Changing a minibinder against UPF0102 protein FHS56_000300

The surface this binder covers takes in one face of a helix, the loop that follows it, a neighbouring strand and the end of the target chain. It offers a mixture of hydrophobic side chains, acidic groups and exposed backbone. The target is UPF0102 protein FHS56_000300 from Cytophagales, or possibly one domain of it, and the binder is a helical miniprotein of 75 residues. Every structure and binding outcome here comes from computation rather than experiment.

Target sequence: MKKTSRQNGHRGEALAAAFLQQKGYRIEARNWRYGHYEIDLIARTGNLLVFVEVKSRRSTAFGFPEQFVSHAQAARIMEAAEAYILERAWCGNIRFDIIAIKLVSSGQHLIEHFEDVFS

Starting binder: MSKKERRAARLPAEAPIRERVAEIVRRGRPEAIEELLPILREARRKHPDHYLSLLGVIKKEGGSALVDEVRRRLR

The predicted pose of the binder on its target:
């Protein structure tokens, strides 16, 4: 039985979290919700807090990942991040990243980490 | 330049704005919100990451009521 689109997204988020942990980030939150929006991962390294959007794909036909975030989605991500910042009174550095997970035919995956995508 | 050097260079550019905002809040004057609004509007347009960090500073130094009023004024 094929996994649903939602199940594939959760698998991609787990792979991204493990990837970040191997790079030395601490995962502060997963699927953090604010209203109807959610941030896939929130990670920290030192005085840097990183809000991460995870994109899963099965094809090389996708464009550049930064082109997949519309102005409306960016605004919603910013609202959710604002709520998180205020809840934690975070006043250090902040970054927005995209992690793209490409699932290849052999059952393997490739990970691309795009740092600082809203700068 | 190494990653570490690039990161260090960015930190000095952010720190003066954070300290200025913290000072305005700590002074506690009635005109604090009017002083903060133009700083926050500019950061929101030009440096969204700085904007979010500045809201954190306002809450940490001035509490929830102040940051909520500032956010209301920015809407």
């Amino acid at each position: 039985m094929k996994k649903t689109s939602r199940q594939n997204g959760h698998r991609g988020e787990a792979l991204a979290a493990a990837f970040l942990q191997q790079k030395g980030y601490r995962i502060e939150a997963r699927n953090w919700r604010y209203g109807h929006y959610e941030i896939d991962l929130i990670a920290r390294t030192g005085n840097l807090l990183v809000f991460v959007e995870v994109k899963s794909r099965r094809s090389t036909a996708f464009g550049f990942p930064e082109q997949f975030v519309s102005h409306a989605q960016a605004a919603r991500i910013m609202e959710a991040a604002e709520a998180y910042i205020l809840e934690r009174a975070w006043c250090g550095n902040i970054r927005f990243d995209i992690i793209a997970i490409k699932l290849v035919s052999s059952g393997q995956h490739l990970i691309e980490h795009f740092e600082d995508v809203f700068s | 330049m190494s990653k570490k050097e690039r990161r260090a260079a960015r930190l000095p550019a952010e720190a003066p704005i954070r300290e200025r905002v913290a000072e305005i809040v700590r002074r506690g004057r009635p005109e604090a919100i009017e002083e903060l609004l133009p700083i926050l509007r500019e950061a929101r347009r030009k440096h969204p990451d700085h904007y979010l960090s500045l809201l954190g500073v306002i809450k940490k130094e001035g509490g929830s009521a102040l940051v909520d009023e500032v956010r209301r004024r920015l809407r």

Each variant is made from the best design so far, called the reference, and is compared with it. The changes are always in the binder.

1. What would you expect K to R at position 4 to do to the strength of binding, if anything? Prediction: probably nothing. This position in the first helix makes no lasting contact with the target as either residue, and the positive charge is preserved. Binder L52 picks up a contact with target I85, to no evident benefit. The starting design remains the reference.

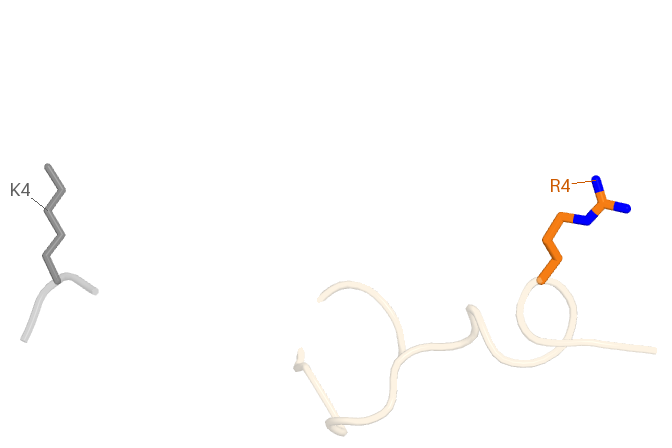
K to R at position 4, with the old binder laid onto the new pose and no target residue near enough to draw; close-ups show old side chains in gray, new ones in orange and target residues in blue. Throughout, dashed lines are the polar contacts of just the one model drawn; the text counts only contacts that most of the models share.

2. In short, what is the expected effect of R to E at position 18 together with R to Y at position 71? Prediction: greatly diminished binding. In the reference, R18 in the first helix hydrogen bonds to target N93 and the backbone of C91, while R71 in the fourth forms a salt bridge with target E82 and rests against L86. The variant cannot be placed reliably on the target. Glutamate cannot donate R18's hydrogen bonds and tyrosine cannot form a salt bridge, so either loss could be responsible. Both arginines stay.

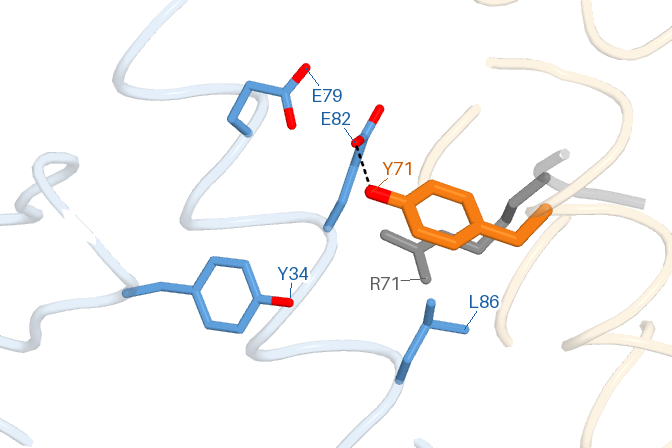
R to Y at position 71, with target Y34, E79, E82 and L86.

3. Would R to V at position 29 tighten or loosen the grip on the target? Prediction: neither, likely. Neither residue engages the target from this binder loop, which may be why the charge can go unmissed. The reference is unchanged.

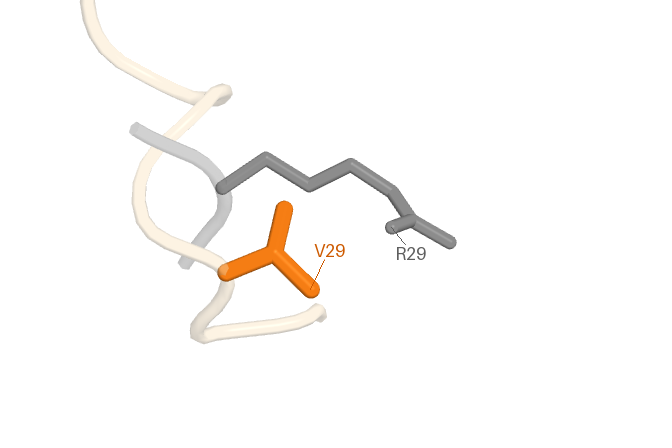
R to V at position 29, with no target residue in drawing range.

4. Would a variant with L to M at position 52 and K to L at position 59 bind better or worse than the reference? Prediction: far worse. Both positions lie in the third helix. L52 sits against target M78, E82 and F96, and K59 lies along target L86 and hydrogen bonds to its backbone. No dependable binding arrangement emerges for the variant. Methionine is more flexible than leucine, and leucine lacks lysine's amino group, but their effects cannot be separated. Neither change is kept.

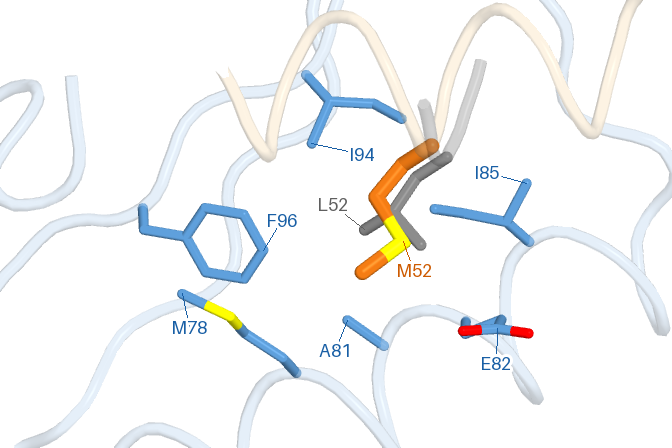
L to M at position 52, with target M78, A81, E82, I85, I94 and F96.

5. How is binding affected by K to M at position 3? Prediction: it isn't, really. At this stage, neither lysine nor methionine holds a contact with the target from the start of the first helix. The lysine stays.

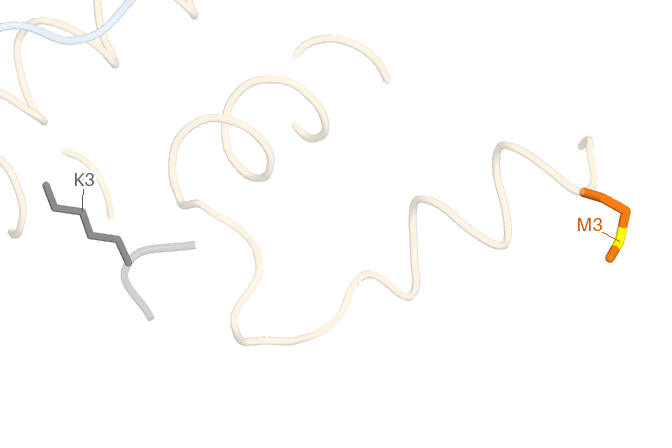
K to M at position 3, with the old binder laid onto the new pose and no target residue nearby.

6. What would you expect from D to S at position 49 combined with V to I at position 67? Prediction: probably stronger binding. In the third helix, D49 lies against target I94, and serine keeps that contact while adding a hydrogen bond to the I94 backbone. In the fourth helix, isoleucine meets target L86 just as valine does. A small, neutral side chain may suit the strand better, and the extra carbon at 67 may improve the fit, though neither can claim the gain alone. This variant becomes the reference.

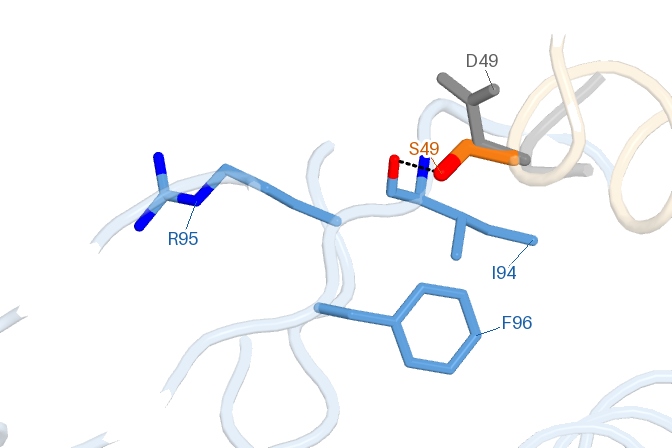
D to S at position 49, with target I94, R95 and F96.

7. On this new background, what is the expected effect of R to V at position 29? Prediction: no real effect on binding. The loop position still has no regular partner on the target, with either side chain. R29 is retained.

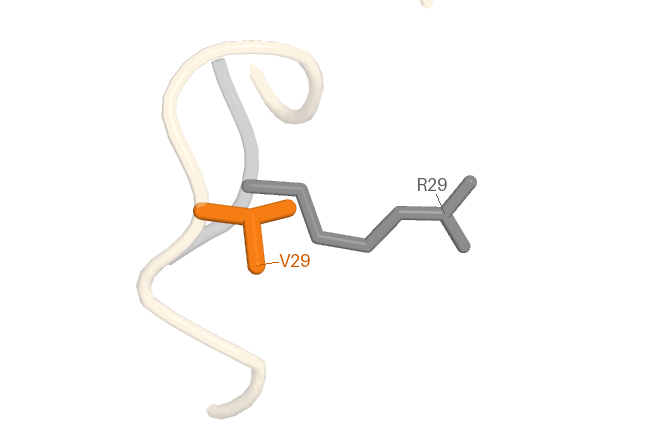
R to V at position 29, again with no target residue close enough to show.

8. Would G to S at position 56 tighten or loosen the grip? Prediction: loosen it. This glycine in the third helix just grazes target I85, L86, W90 and C91. Serine presses against C91 and hydrogen bonds to the W90 backbone, and binder R71 gains packing against target E82, but binder S53 loses its bond to the target G92 backbone. Space may be so tight that a side chain costs more than its new bond returns. Glycine stays.

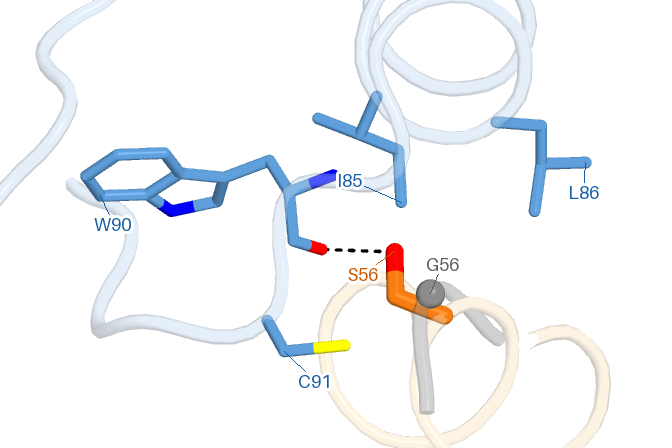
G to S at position 56, with target I85, L86, W90 and C91.

9. Would S to D at position 49 with L to F at position 66 bind better or worse than the reference? Prediction: worse. The returning aspartate gives up serine's packing and backbone hydrogen bond with target I94, and brings its negative charge near target D116. Position 66, in the fourth helix, has no consistent target contact either way. Repulsion at 49 is the more visible explanation, although phenylalanine could disturb the binder itself. The reference stands.

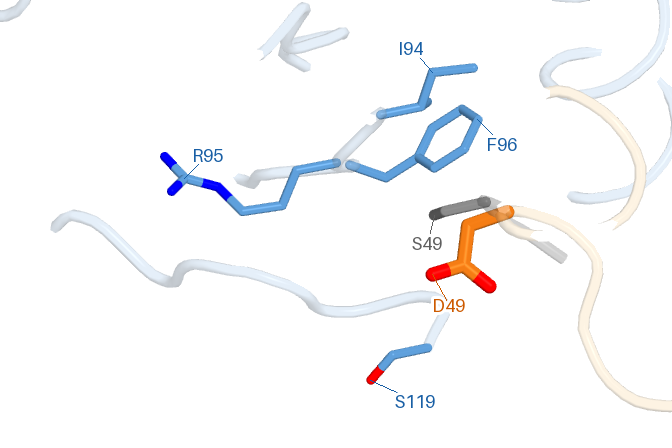
S to D at position 49, with target I94, R95, F96 and S119.

10. How is binding affected by L to A at position 52 plus G to S at position 56? Prediction: very negatively. The model no longer settles on a trustworthy complex. Alanine removes most of the side chain that covers target M78, E82 and F96, while serine adds bulk beside the target loop. Since that serine is unfavorable alone, both changes may contribute, and both are dropped.

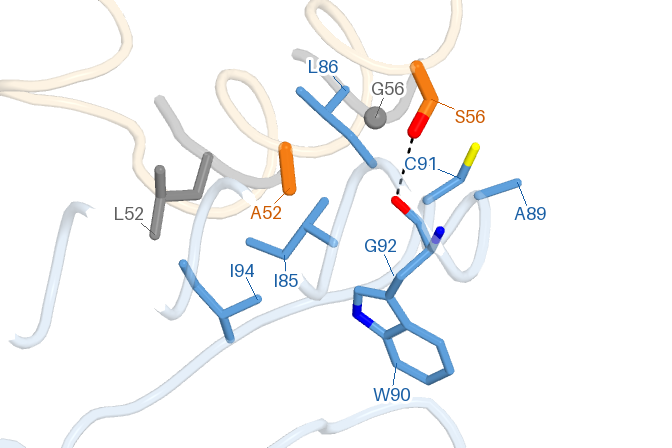
L to A at position 52 and G to S at position 56, with target residues including I85, L86, W90, C91 and I94.

11. What would P to R at position 16 do to the strength of binding, if anything? Prediction: probably strengthen it. Neither residue makes a sustained target contact, yet the first helix, to which it belongs, gains some. Binder K3 now lies against target D116 and hydrogen bonds to its backbone, and binder R7 bonds to the target I94 backbone, while S53 loses its bond to target G92. The effect seems indirect: replacing a rigid proline may let the helix settle closer to the target. This variant is the new reference.

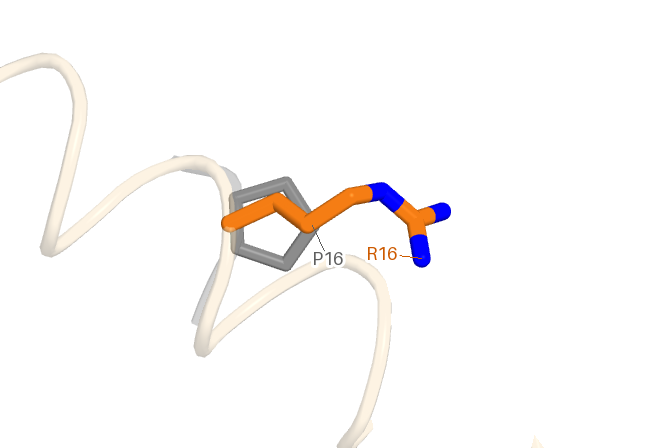
P to R at position 16, with no target residue near enough to appear.

12. What is the expected effect of R to M at position 18 along with S to R at position 53? Prediction: diminished binding. M18 only brushes target C91, giving up arginine's hydrogen bonds there and at N93. R53, in the third helix, replaces serine's faint contacts with bonds to those same residues and the G92 backbone, and lies along target G92, N93 and I94. Meanwhile, binder L52 loses its packing on target I85, as does binder K59 on target L86. Supplying similar bonds from another position may unseat the helix. Neither change carries forward.

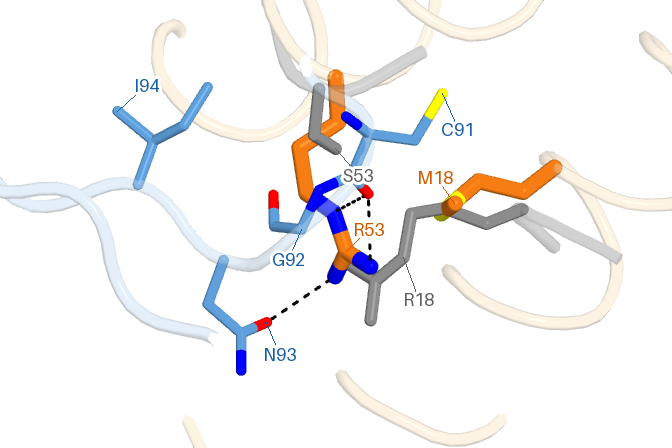
S to R at position 53 and R to M at position 18, with target C91, G92, N93 and I94.

13. Would L to A at position 52, by itself, tighten or loosen the grip? Prediction: loosen it greatly. Leucine spans target M78, E82, I85 and F96, whereas alanine scarcely reaches I85 and I94. With the change isolated, the likely cause is an unfilled space over a largely hydrophobic patch. Leucine stays.

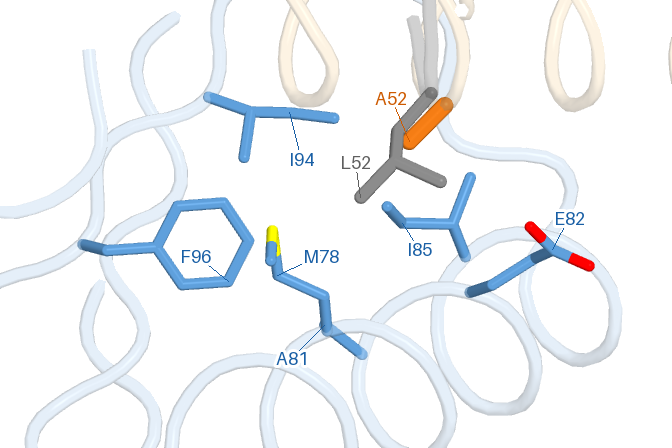
L to A at position 52, with target M78, A81, E82, I85, I94 and F96.

14. Would Y to W at position 51 with S to D at position 53 bind better or worse than the reference? Prediction: much worse. Both third-helix positions touch the target only lightly, before and after: W51 skims target M78 and E82, and D53 skims target G92 and I94. However, binder K3 and R7 lose their hold on target D116 and I94. A bulkier ring, or an acid near backbone carbonyls, might shift the fit, but the local contacts do not settle the cause. The pair is discarded.

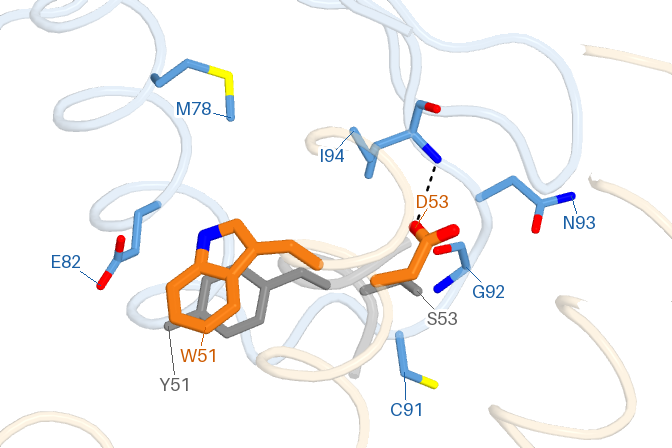
S to D at position 53 and Y to W at position 51, with target M78, E82, C91, G92, N93 and I94.

15. How is binding affected by L to I at position 52? Prediction: negatively. Isoleucine keeps all of leucine's partners and adds target I94, while binder S49 gains contact with target F96. Those contacts do not explain the decline. Isoleucine branches closer to the backbone, which may suit the helix or the pocket less well. L52 is retained.

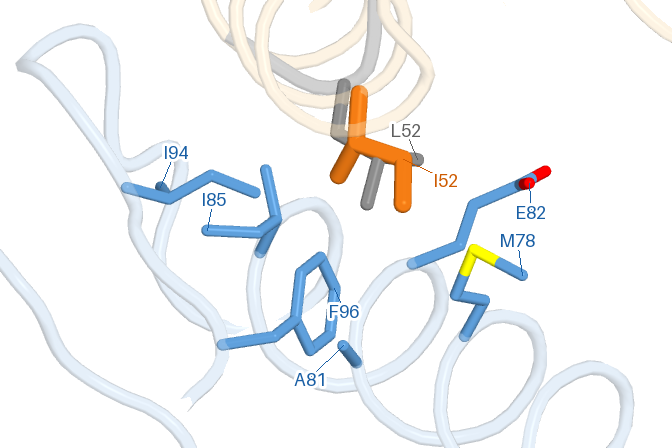
L to I at position 52, with target M78, A81, E82, I85, I94 and F96.

16. What would you expect from S to E at position 49 and L to F at position 52? Prediction: probably much weaker binding. Glutamate keeps contact with target I94 and reaches F96, but places a negative charge near target D116, as aspartate does in variant 9. Phenylalanine meets the same residues as leucine, and binder S53 gains bonds to the backbone of target C91 and G92. Repulsion, an oversized ring or both may outweigh these gains. The reference holds.

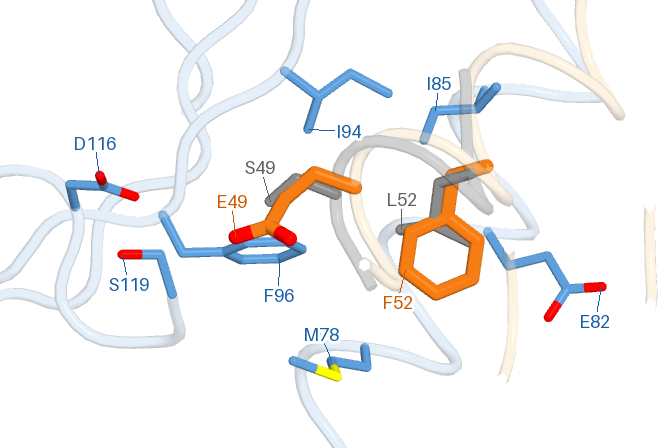
L to F at position 52 and S to E at position 49, with target residues including M78, I85, I94, F96 and D116.

17. What is the expected effect of G to A at position 56? Prediction: sharply diminished binding. The new methyl group meets target C91, where glycine only skirts the helix end and loop. Binder L52 gains contact with target A81, but binder R18 loses its bond to target N93 and binder K59 parts from target A89. As with serine, crowding is the likely problem, here without a hydrogen bond to offset it. Glycine is kept.

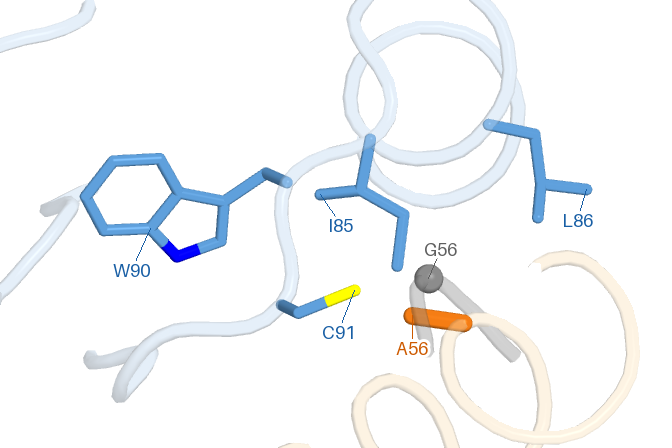
G to A at position 56, with target I85, L86, W90 and C91.

18. Would R to K at position 71 tighten or loosen the grip? Prediction: neither, likely. Lysine preserves both the salt bridge with target E82 and the contact with target L86, suggesting that either long, positive side chain can serve. The reference keeps its arginine.

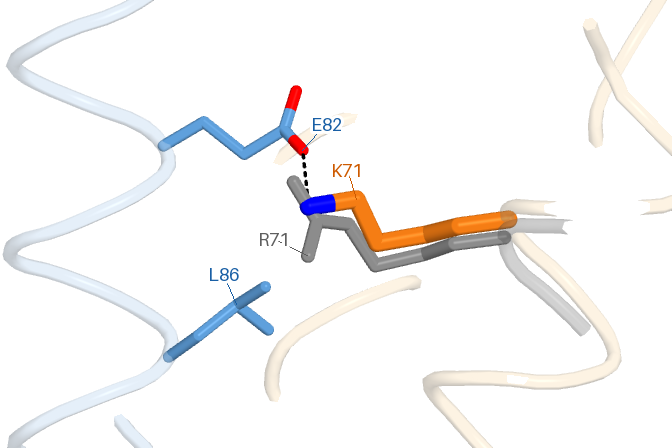
R to K at position 71, with target E82 and L86.

The best design overall is variant 11, which carries P to R at position 16, D to S at position 49 and V to I at position 67. It is predicted to bind far better than the starting design, and its interface is modelled with confidence.

Final binder: MSKKERRAARLPAEARIRERVAEIVRRGRPEAIEELLPILREARRKHPSHYLSLLGVIKKEGGSALIDEVRRRLR

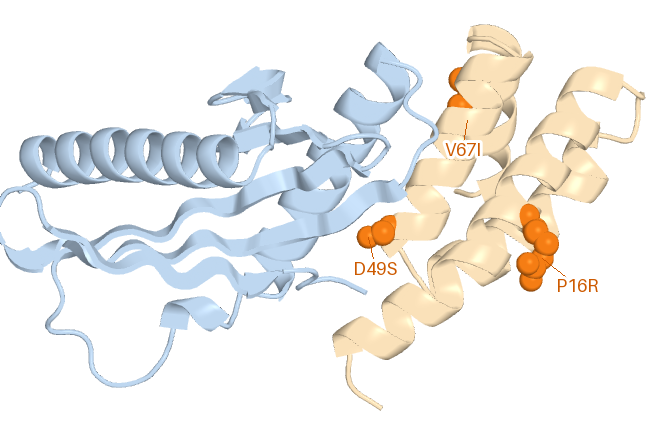
The whole final complex, with the target in pale blue, the binder in pale orange and the side chains that differ from the start as orange spheres.

So what does this target want from a binder? The predictions favor a closely fitted third helix, with leucine at 52 against target M78, E82, I85 and F96, and glycine at 56 beside the loop. Binder P48, L55, V57 and I67 supply further packing, and a small, neutral serine at 49 lies against target I94.

Around that core they favor long, positive side chains: arginine or lysine at 71 for target E82, R18 for target C91 and N93, and K59 for the backbone of target L86, though R18 and K59 are replaced only in paired changes. Arginine in place of proline at 16 appears to help binder K3 and R7 reach target D116, with which R7 forms a salt bridge in the final model.

The predictions argue against shrinking or reshaping L52, adding even a small side chain at 56 and, less certainly, placing an acid at 49 near target D116. Extra contacts at these positions do not by themselves bring stronger predicted binding.